# Designing a minibinder against a Nocardia PucR family regulator

The target is a PucR family transcriptional regulator from Nocardia, or possibly one domain of it. Its site offers an exposed β-strand edge, with helices alongside and an N-terminal loop leading into it.

Target sequence: MIAENMPDTFAATITFAACDQLPTAVTHADELLEIVLRLGLRPGLYRFQDLALEYQLTRPGPARDRLAAEIAQLNSRSKLRETLRSYIASNGSRGCTARSLKVHPNTVDYRLSQITRLTGSNPVHPEGMWRLRSALLVHTFLETRPVAGADSVGYHDSTGRG

Starting minibinder, 92 residues: PSLFAIVTISDGGGTIRYAGELNPEALKKQLAAVRPAVVKALREKSAKDGKLSEAEIKRSADRFIALLQKAVDDYDKLDADFFANQGLLLDD

This is the structural model for those sequences.
Amino acid sequence: MIAENMPDTFAATITFAACDQLPTAVTHADELLEIVLRLGLRPGLYRFQDLALEYQLTRPGPARDRLAAEIAQLNSRSKLRETLRSYIASNGSRGCTARSLKVHPNTVDYRLSQITRLTGSNPVHPEGMWRLRSALLVHTFLETRPVAGADSVGYHDSTGRG
Amino acid sequence: PSLFAIVTISDGGGTIRYAGELNPEALKKQLAAVRPAVVKALREKSAKDGKLSEAEIKRSADRFIALLQKAVDDYDKLDADFFANQGLLLDD
Repeated sequence: MIAENMPDTFAATITFAACDQLPTAVTHADELLEIVLRLGLRPGLYRFQDLALEYQLTRPGPARDRLAAEIAQLNSRSKLRETLRSYIASNGSRGCTARSLKVHPNTVDYRLSQITRLTGSNPVHPEGMWRLRSALLVHTFLETRPVAGADSVGYHDSTGRG
Repeated sequence: PSLFAIVTISDGGGTIRYAGELNPEALKKQLAAVRPAVVKALREKSAKDGKLSEAEIKRSADRFIALLQKAVDDYDKLDADFFANQGLLLDD
């Protein structure tokens, strides 16, 4: 039955603030929602603490630019990017990655070594996985922008701006 | 009692925002105002890419309102000191 298995179709964020902090809280709520949508997180209600890491990693500035640059070597290497995404999604499982991509596990090993050579981070090791996961998060965020016009017309403010 | 909740919702074609004071009467009004918008958005989504019955739409809206109520209730149980120091927690 589709209705019982239908996920929530909404993404929503909630923030709390004193009256004198309302403009900042509105900005934070909008930024959090954009993160949910651009990263393709599952539908649901998100609080600031649920997204603190993603928020920090996606702040405009030199840190975000540096993380994006770490993965930029893979921009023209779609099979390597695909392999990295699958490896991360499989929580470091070589076998699951191979099955998902429909390649031999040795092909996965080869591609992971190429990713290491091009990026300087080895996804097989915990430190390298953390860096590449963070860089890929930023890359995904920068590539998947919502249509600005759609976001600007659905606005409804039931209590005013205070 | 001057705290506000700001709820921002994606409805598939845009963004809907509600802001309400955290007191029992204002909260009741704000949740009552949010529910019709959620129902409307679910109907529009159902017409576009899914076929939900009216009962299913209302149940999903009620579930979402319950999640909002829970988030507000959980905030009411939070230490007020946390939000008094929000700059320290959010700057990092």

At the start, the binder's first strand forms backbone hydrogen bonds with target A11, T13, T15 and A17. Its first and second helices gather around target F10, and binder R17 forms a salt bridge with target D30. All structures and outcomes here come from computation, with none measured in an experiment.

Substitutions always refer to the binder, and each design is compared with the current lead, initially the starting sequence.

## R17L+A19E+L67F

Could R17L+A19E+L67F cost the binder some of its predicted grip?

Prediction: Yes, the grip loosens sharply. R17L, on the second strand, removes the charge that pairs with target D30, a plausible cost. Before the change, binder A19 has no stable contact and L67 only grazes target L45. The new complex cannot be modelled reliably, so the cause stays uncertain.

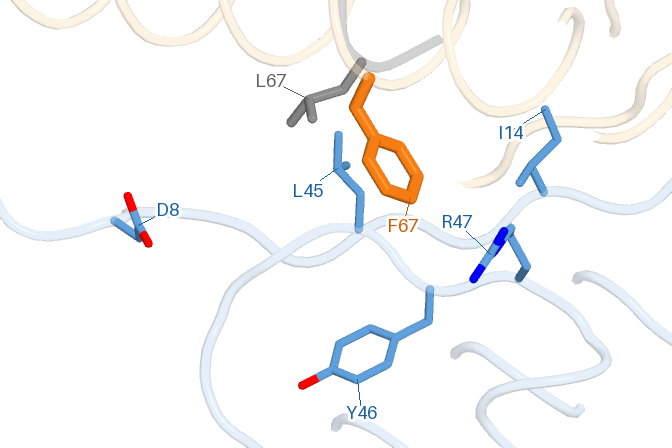
L67F near target I14, L45 and R47, with the old side chain gray, the new one orange and target residues blue. Each close-up shows one of several predicted models, with close polar atoms joined by dashes; a bond that most other predictions lack is treated as absent in the text.

## A19K+F64Y+F83L

Does A19K+F64Y+F83L affect modelled binding?

Prediction: It seems to, as binding weakens. In the current lead, F64 on the second helix rests against target F10 and A12, while the other two positions make no lasting contact. A tyrosine hydroxyl may suit that nonpolar patch poorly, but there is no dependable structure to check.

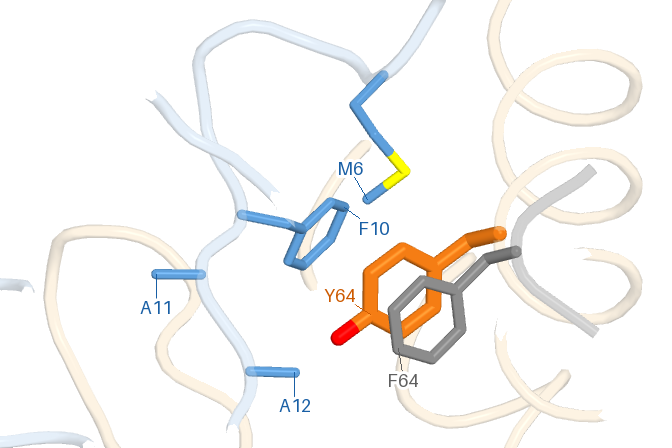
F64Y with target M6, F10, A11 and A12.

## L68R+Q86I

After L68R+Q86I, does predicted binding go down?

Prediction: Yes, it drops steeply. Binder L68, on the second helix, lies against target L45, whereas Q86 has no regular partner. Pressing a charge against leucine is a likely penalty, although the binder's new placement is uncertain and neither substitution is tested alone.

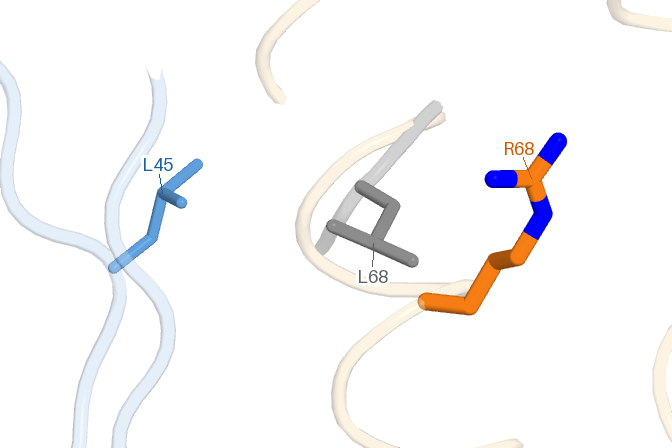
L68R beside target L45.

## E56L+F83Y+D91I

How does E56L+F83Y+D91I change computed affinity?

Prediction: It probably lowers it. These positions lie in the second helix, third helix and tail, and none consistently touches the target in the current lead. With no trustworthy model of the new complex, contacts cannot explain the loss.

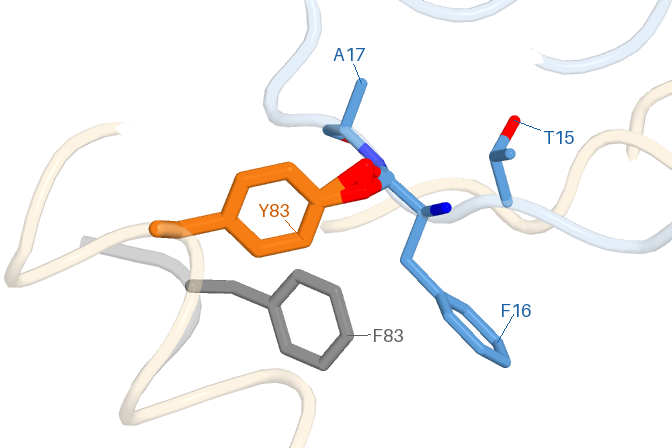
F83Y with target T15, F16 and A17.

## A19I+K45E

Could A19I+K45E loosen the binder's modelled hold?

Prediction: No, the hold tightens, and this design becomes the current lead. On the second strand, I19 reaches target L22 and Y155, which alanine does not. On the first helix, E45 keeps lysine's contact with target T9, adds a hydrogen bond to it and meets target P7. The binder also shifts, bringing its L42 and L52 against that proline. Either substitution, or both, could underlie the gain.

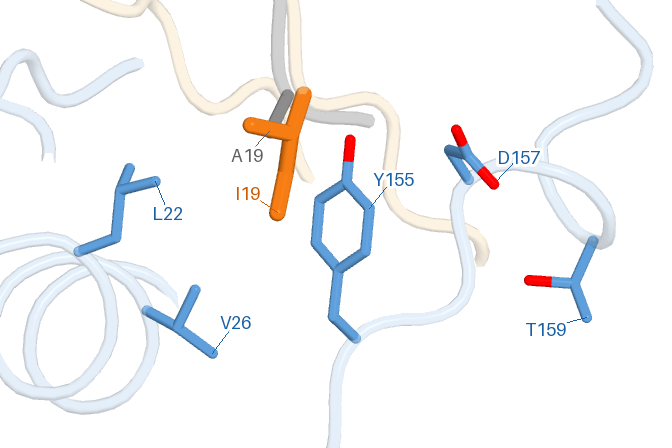
A19I among target L22, V26 and Y155.

## L42T+L67F

Does L42T+L67F make a difference to predicted binding?

Prediction: It seems to, with binding much weaker. On the first helix, L42 covers target M6, P7 and F10, but the smaller, polar threonine meets only T9. Binder position 67 trades target M1 for N5, M6 and P7, and binder E45 loses its hydrogen bond. Together, the substitutions appear to disturb the fit of the target's N-terminal loop.

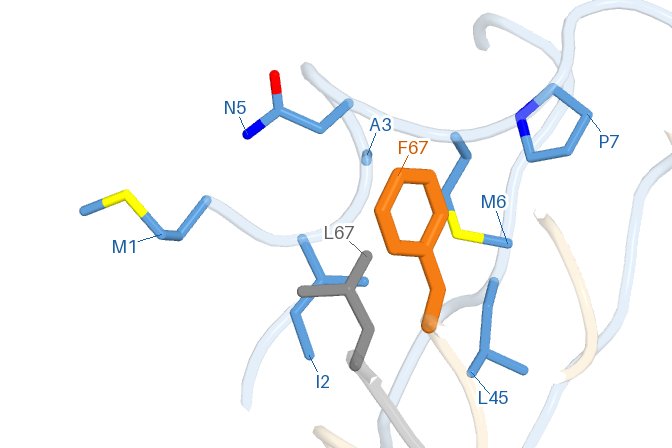
L67F with target M1, N5, M6 and P7.

## E45H+Y75D

Does computed binding fall after E45H+Y75D?

Prediction: Yes, by a wide margin. H45 gives up glutamate's contacts with target P7 and T9. D75, in the loop after the second helix, still touches target F16 and gains a salt bridge to R47 and a hydrogen bond to Q49. These polar links apparently cannot make up for losing the loop contacts, the aromatic ring beside F16, or both.

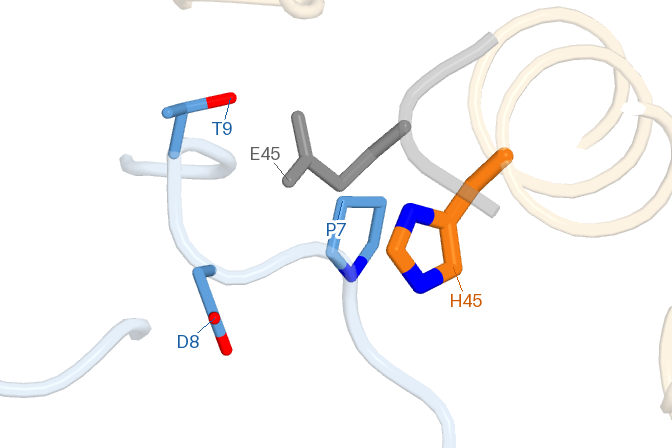
E45H near target P7, D8 and T9.

## A41L

What does A41L do to expected affinity?

Prediction: It probably raises it, and the substitution is carried forward. This first-helix position touches target F10 both before and after. The larger leucine plausibly covers the ring better, even though binder V38 and L42 lose contact with it. As the only substitution, A41L earns the credit.

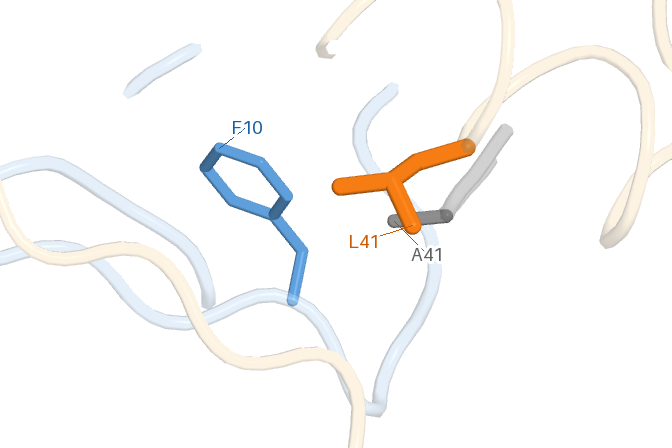
A41L beside target F10.

## G12K

Might G12K weaken the predicted grip?

Prediction: No, the grip stays about as before, and the current lead stands. Glycine, in the loop after the first strand, only brushes target T9, and lysine finds no lasting partner. Binder S10 gains hydrogen bonds to the backbone of target T9 and A11, while binder I6 leaves target A25, with little net effect.

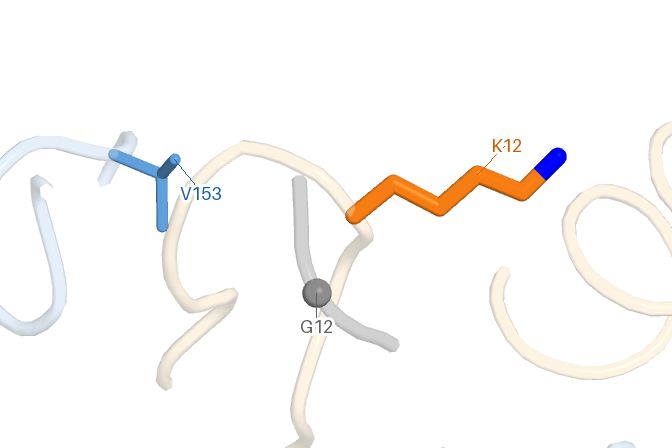
G12K with target V153.

## F4M+V38L

Does F4M+V38L alter modelled binding?

Prediction: It seems to, and binding weakens greatly. On the first strand, M4 keeps the backbone bond to target A17 and the contacts with C19 and L22. On the first helix, position 38 switches from target M6 to F10. Losing an aromatic ring or crowding binder L41 could matter, but the contacts do not explain so large a drop.

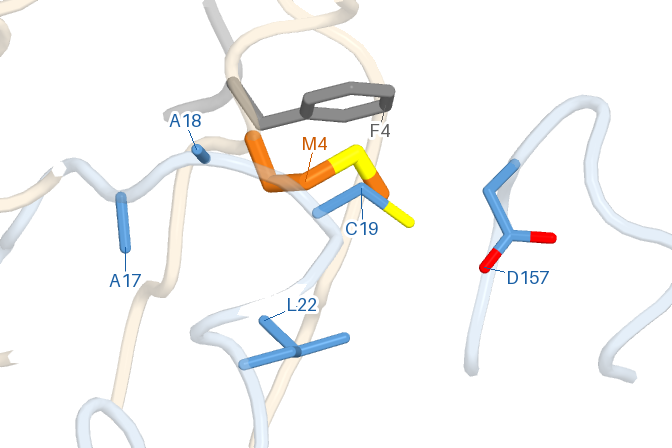
F4M near target A17, C19 and L22.

## F4W+F83Y

With F4W+F83Y, does predicted binding decline?

Prediction: Yes, it declines. W4 retains phenylalanine's contacts with target A17, C19 and L22, and binder Y83 now just skims target Q49. Binder A71 loses target M1. Tryptophan may be too bulky here, though its effect cannot be separated from that of F83Y.

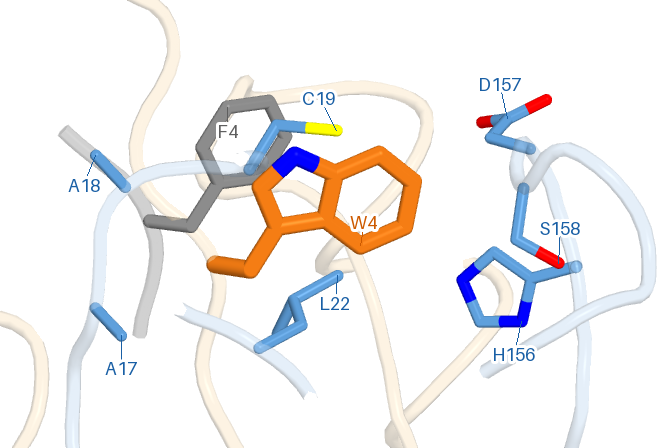
F4W with target A17, C19, L22 and D157.

## R17E+F83W

How does computed affinity respond to R17E+F83W?

Prediction: It probably falls sharply. Binder R17 lies across target V26 and pairs with D30, whereas glutamate puts a negative charge beside that aspartate. Binder position 83 still has no stable contact, so exchanging attraction for repulsion is the likelier cause. This reading also fits the earlier loss with the design containing R17L.

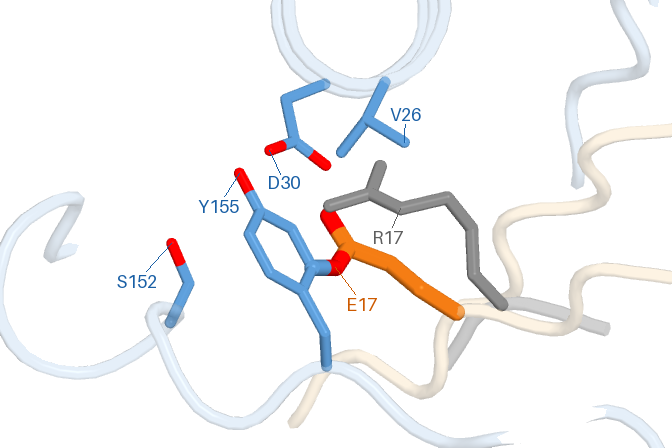
R17E near target V26, D30 and Y155, with the old binder overlaid on the new pose.

## F4Y

Could F4Y cost the binder any of its modelled grip?

Prediction: No, the grip is essentially unchanged, so the current lead remains. Tyrosine preserves the backbone bond to target A17 and the packing against C19 and L22. The site seems to accept a hydroxyl on a ring of the same size.

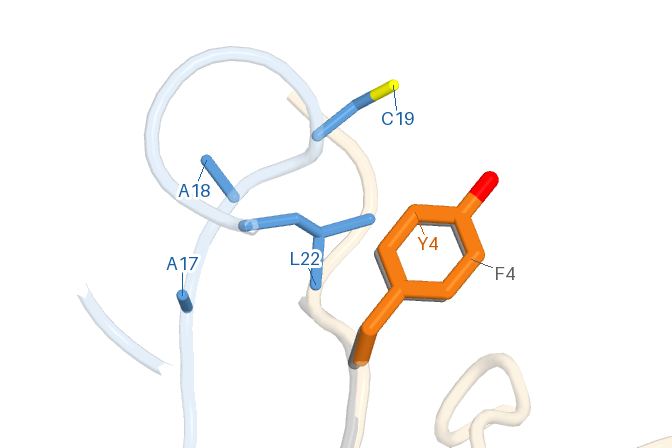
F4Y beside target A17, A18, C19 and L22.

## F4Y+S10N+Q30L

Does F4Y+S10N+Q30L influence predicted binding?

Prediction: It seems to, as binding improves, and all three substitutions join the current lead. At the end of the first strand, N10 keeps serine's backbone bond to target A11 and contact with L33, and also reaches L37. Binder Y4 keeps the same partners, L30 on the first helix makes no regular contact, and L42 picks up target N5. Since F4Y alone is neutral, asparagine's longer reach is a reasonable explanation, though S10N is not isolated.

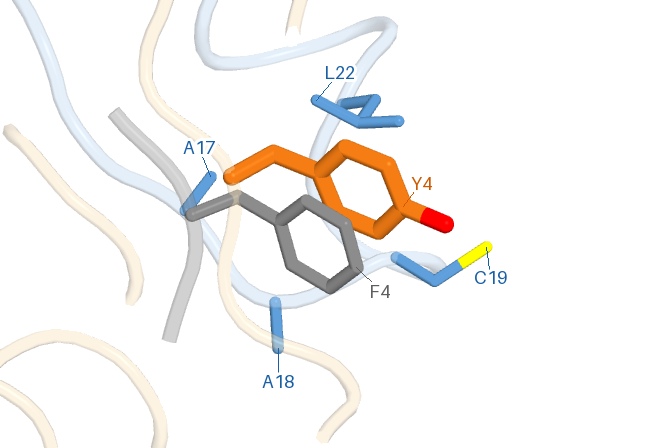
F4Y with target A17, A18, C19 and L22.

## K70D

After K70D, does expected binding go down?

Prediction: No, it stays level, and the substitution is not kept. Neither lysine nor aspartate at this second-helix position engages the target, which may be why the charge reversal is tolerated. New contacts from binder T15 and R17 to target G154 and Y155, respectively, bring no evident benefit.

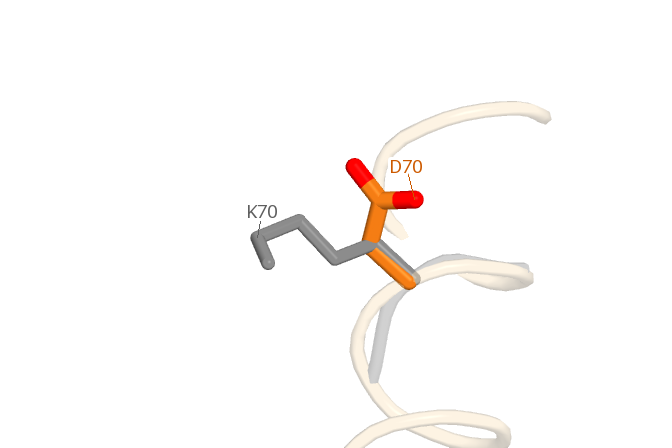
K70D, with no target residue close enough to be drawn.

## T8N+I9L

How does T8N+I9L change predicted affinity?

Prediction: It probably leaves it unchanged, and the current lead stays. On the first strand, N8 retains the backbone bond to target T13 and adds hydrogen bonds to D30 and the backbone of A29. L9 touches target A12 as well as F10. The new hydrogen bonds may merely replace ones otherwise made with water.

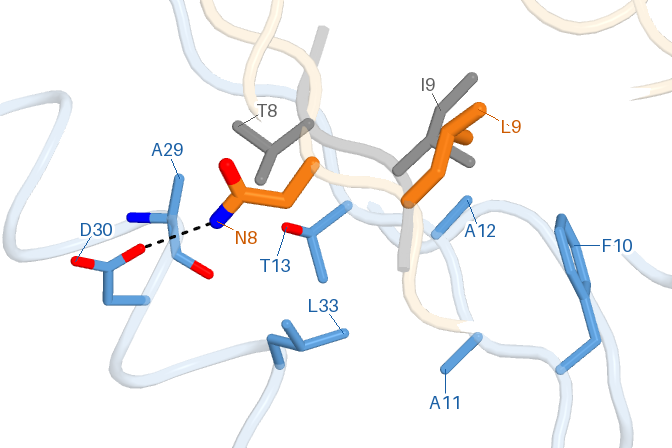
T8N+I9L among target F10, A12, T13, A29 and D30.

## T8N+D79E

Could T8N+D79E loosen the computed hold?

Prediction: No, the hold is much the same, and neither substitution is retained. N8 again adds hydrogen bonds to target A29 and D30, here also touching L33. Position 79, on the third helix, has no lasting contact with either acidic residue. Extra contacts evidently need not mean stronger predicted binding.

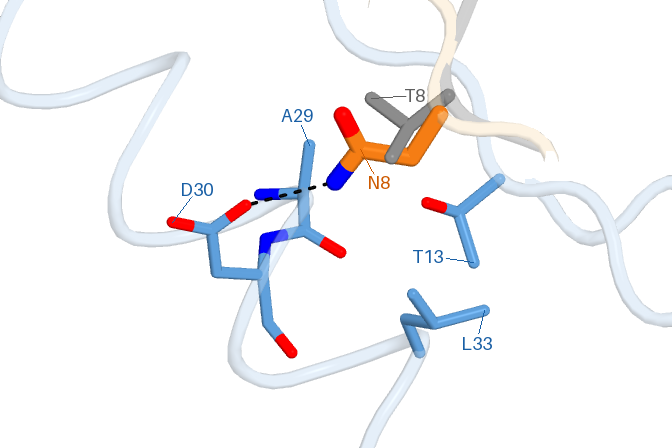
T8N near target T13, A29, D30 and L33.

## L3F+L67D

Does L3F+L67D affect modelled binding?

Prediction: It doesn't appear to, so the current lead is unchanged. On the first strand, F3 rests on target A18 as leucine does. D67 still meets target M1, while binder F64 loses target M6. Tolerance of a charge suggests that position 67 is partly exposed to water.

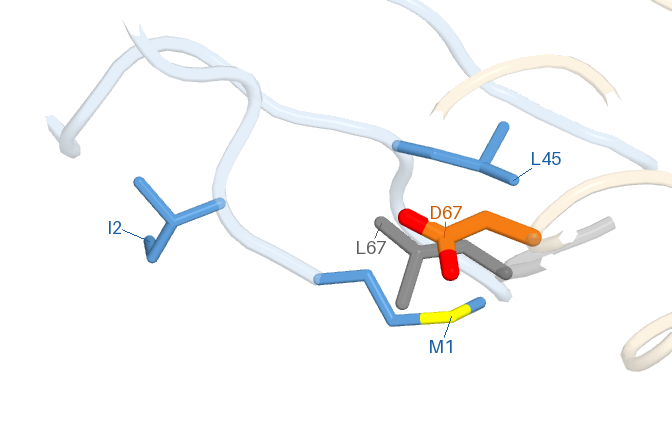
L67D with target M1, I2 and L45.

## The design with F4Y+S10N+A19I+Q30L+A41L+K45E

The best design overall carries these six substitutions. It is predicted to bind far better than the start, and its interface is modelled with confidence.

Final sequence: PSLYAIVTINDGGGTIRYIGELNPEALKKLLAAVRPAVVKLLREESAKDGKLSEAEIKRSADRFIALLQKAVDDYDKLDADFFANQGLLLDD

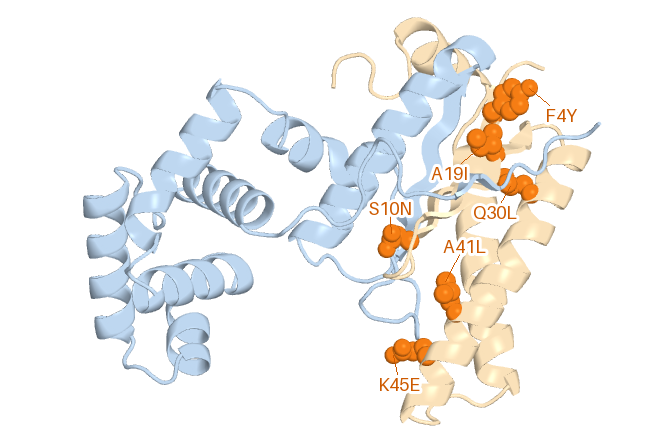
The whole final complex, with the target pale blue, the binder pale orange and side chains that differ from the start as orange spheres.

## What this target wants from a binder

The predictions favor a strand that pairs with the target's edge through the backbone of binder positions 4, 6, 8 and 10. Phenylalanine or tyrosine suits position 4, against target C19 and L22, and binder I6 lies on target L22, A25 and V26. Asparagine at 10 reaches target L33 and L37. On the second strand, arginine at 17 complements target D30.

They also favor nonpolar cover for target F10, supplied by binder I9, L41 and F64, with leucine at 41 the only gain traced to one substitution. Binder L68 covers target L45, and binder Y75 lies on target F16. Binder L42 and E45 hold the N-terminal loop. E45 arrives together with I19, whose contacts do not persist in the final model, so their separate contributions remain unknown.

The predictions argue against removing or reversing the charge at 17, putting charges at 68 or 75, adding polarity at 42 or 64, and using methionine or tryptophan at 4. Each warning is an inference from designs with several substitutions, and designs containing V38L, E45H, L67F or a replacement for F83 also fare poorly. Adding hydrogen bonds at 8 or changing charge at 12 or 70 offers no predicted advantage.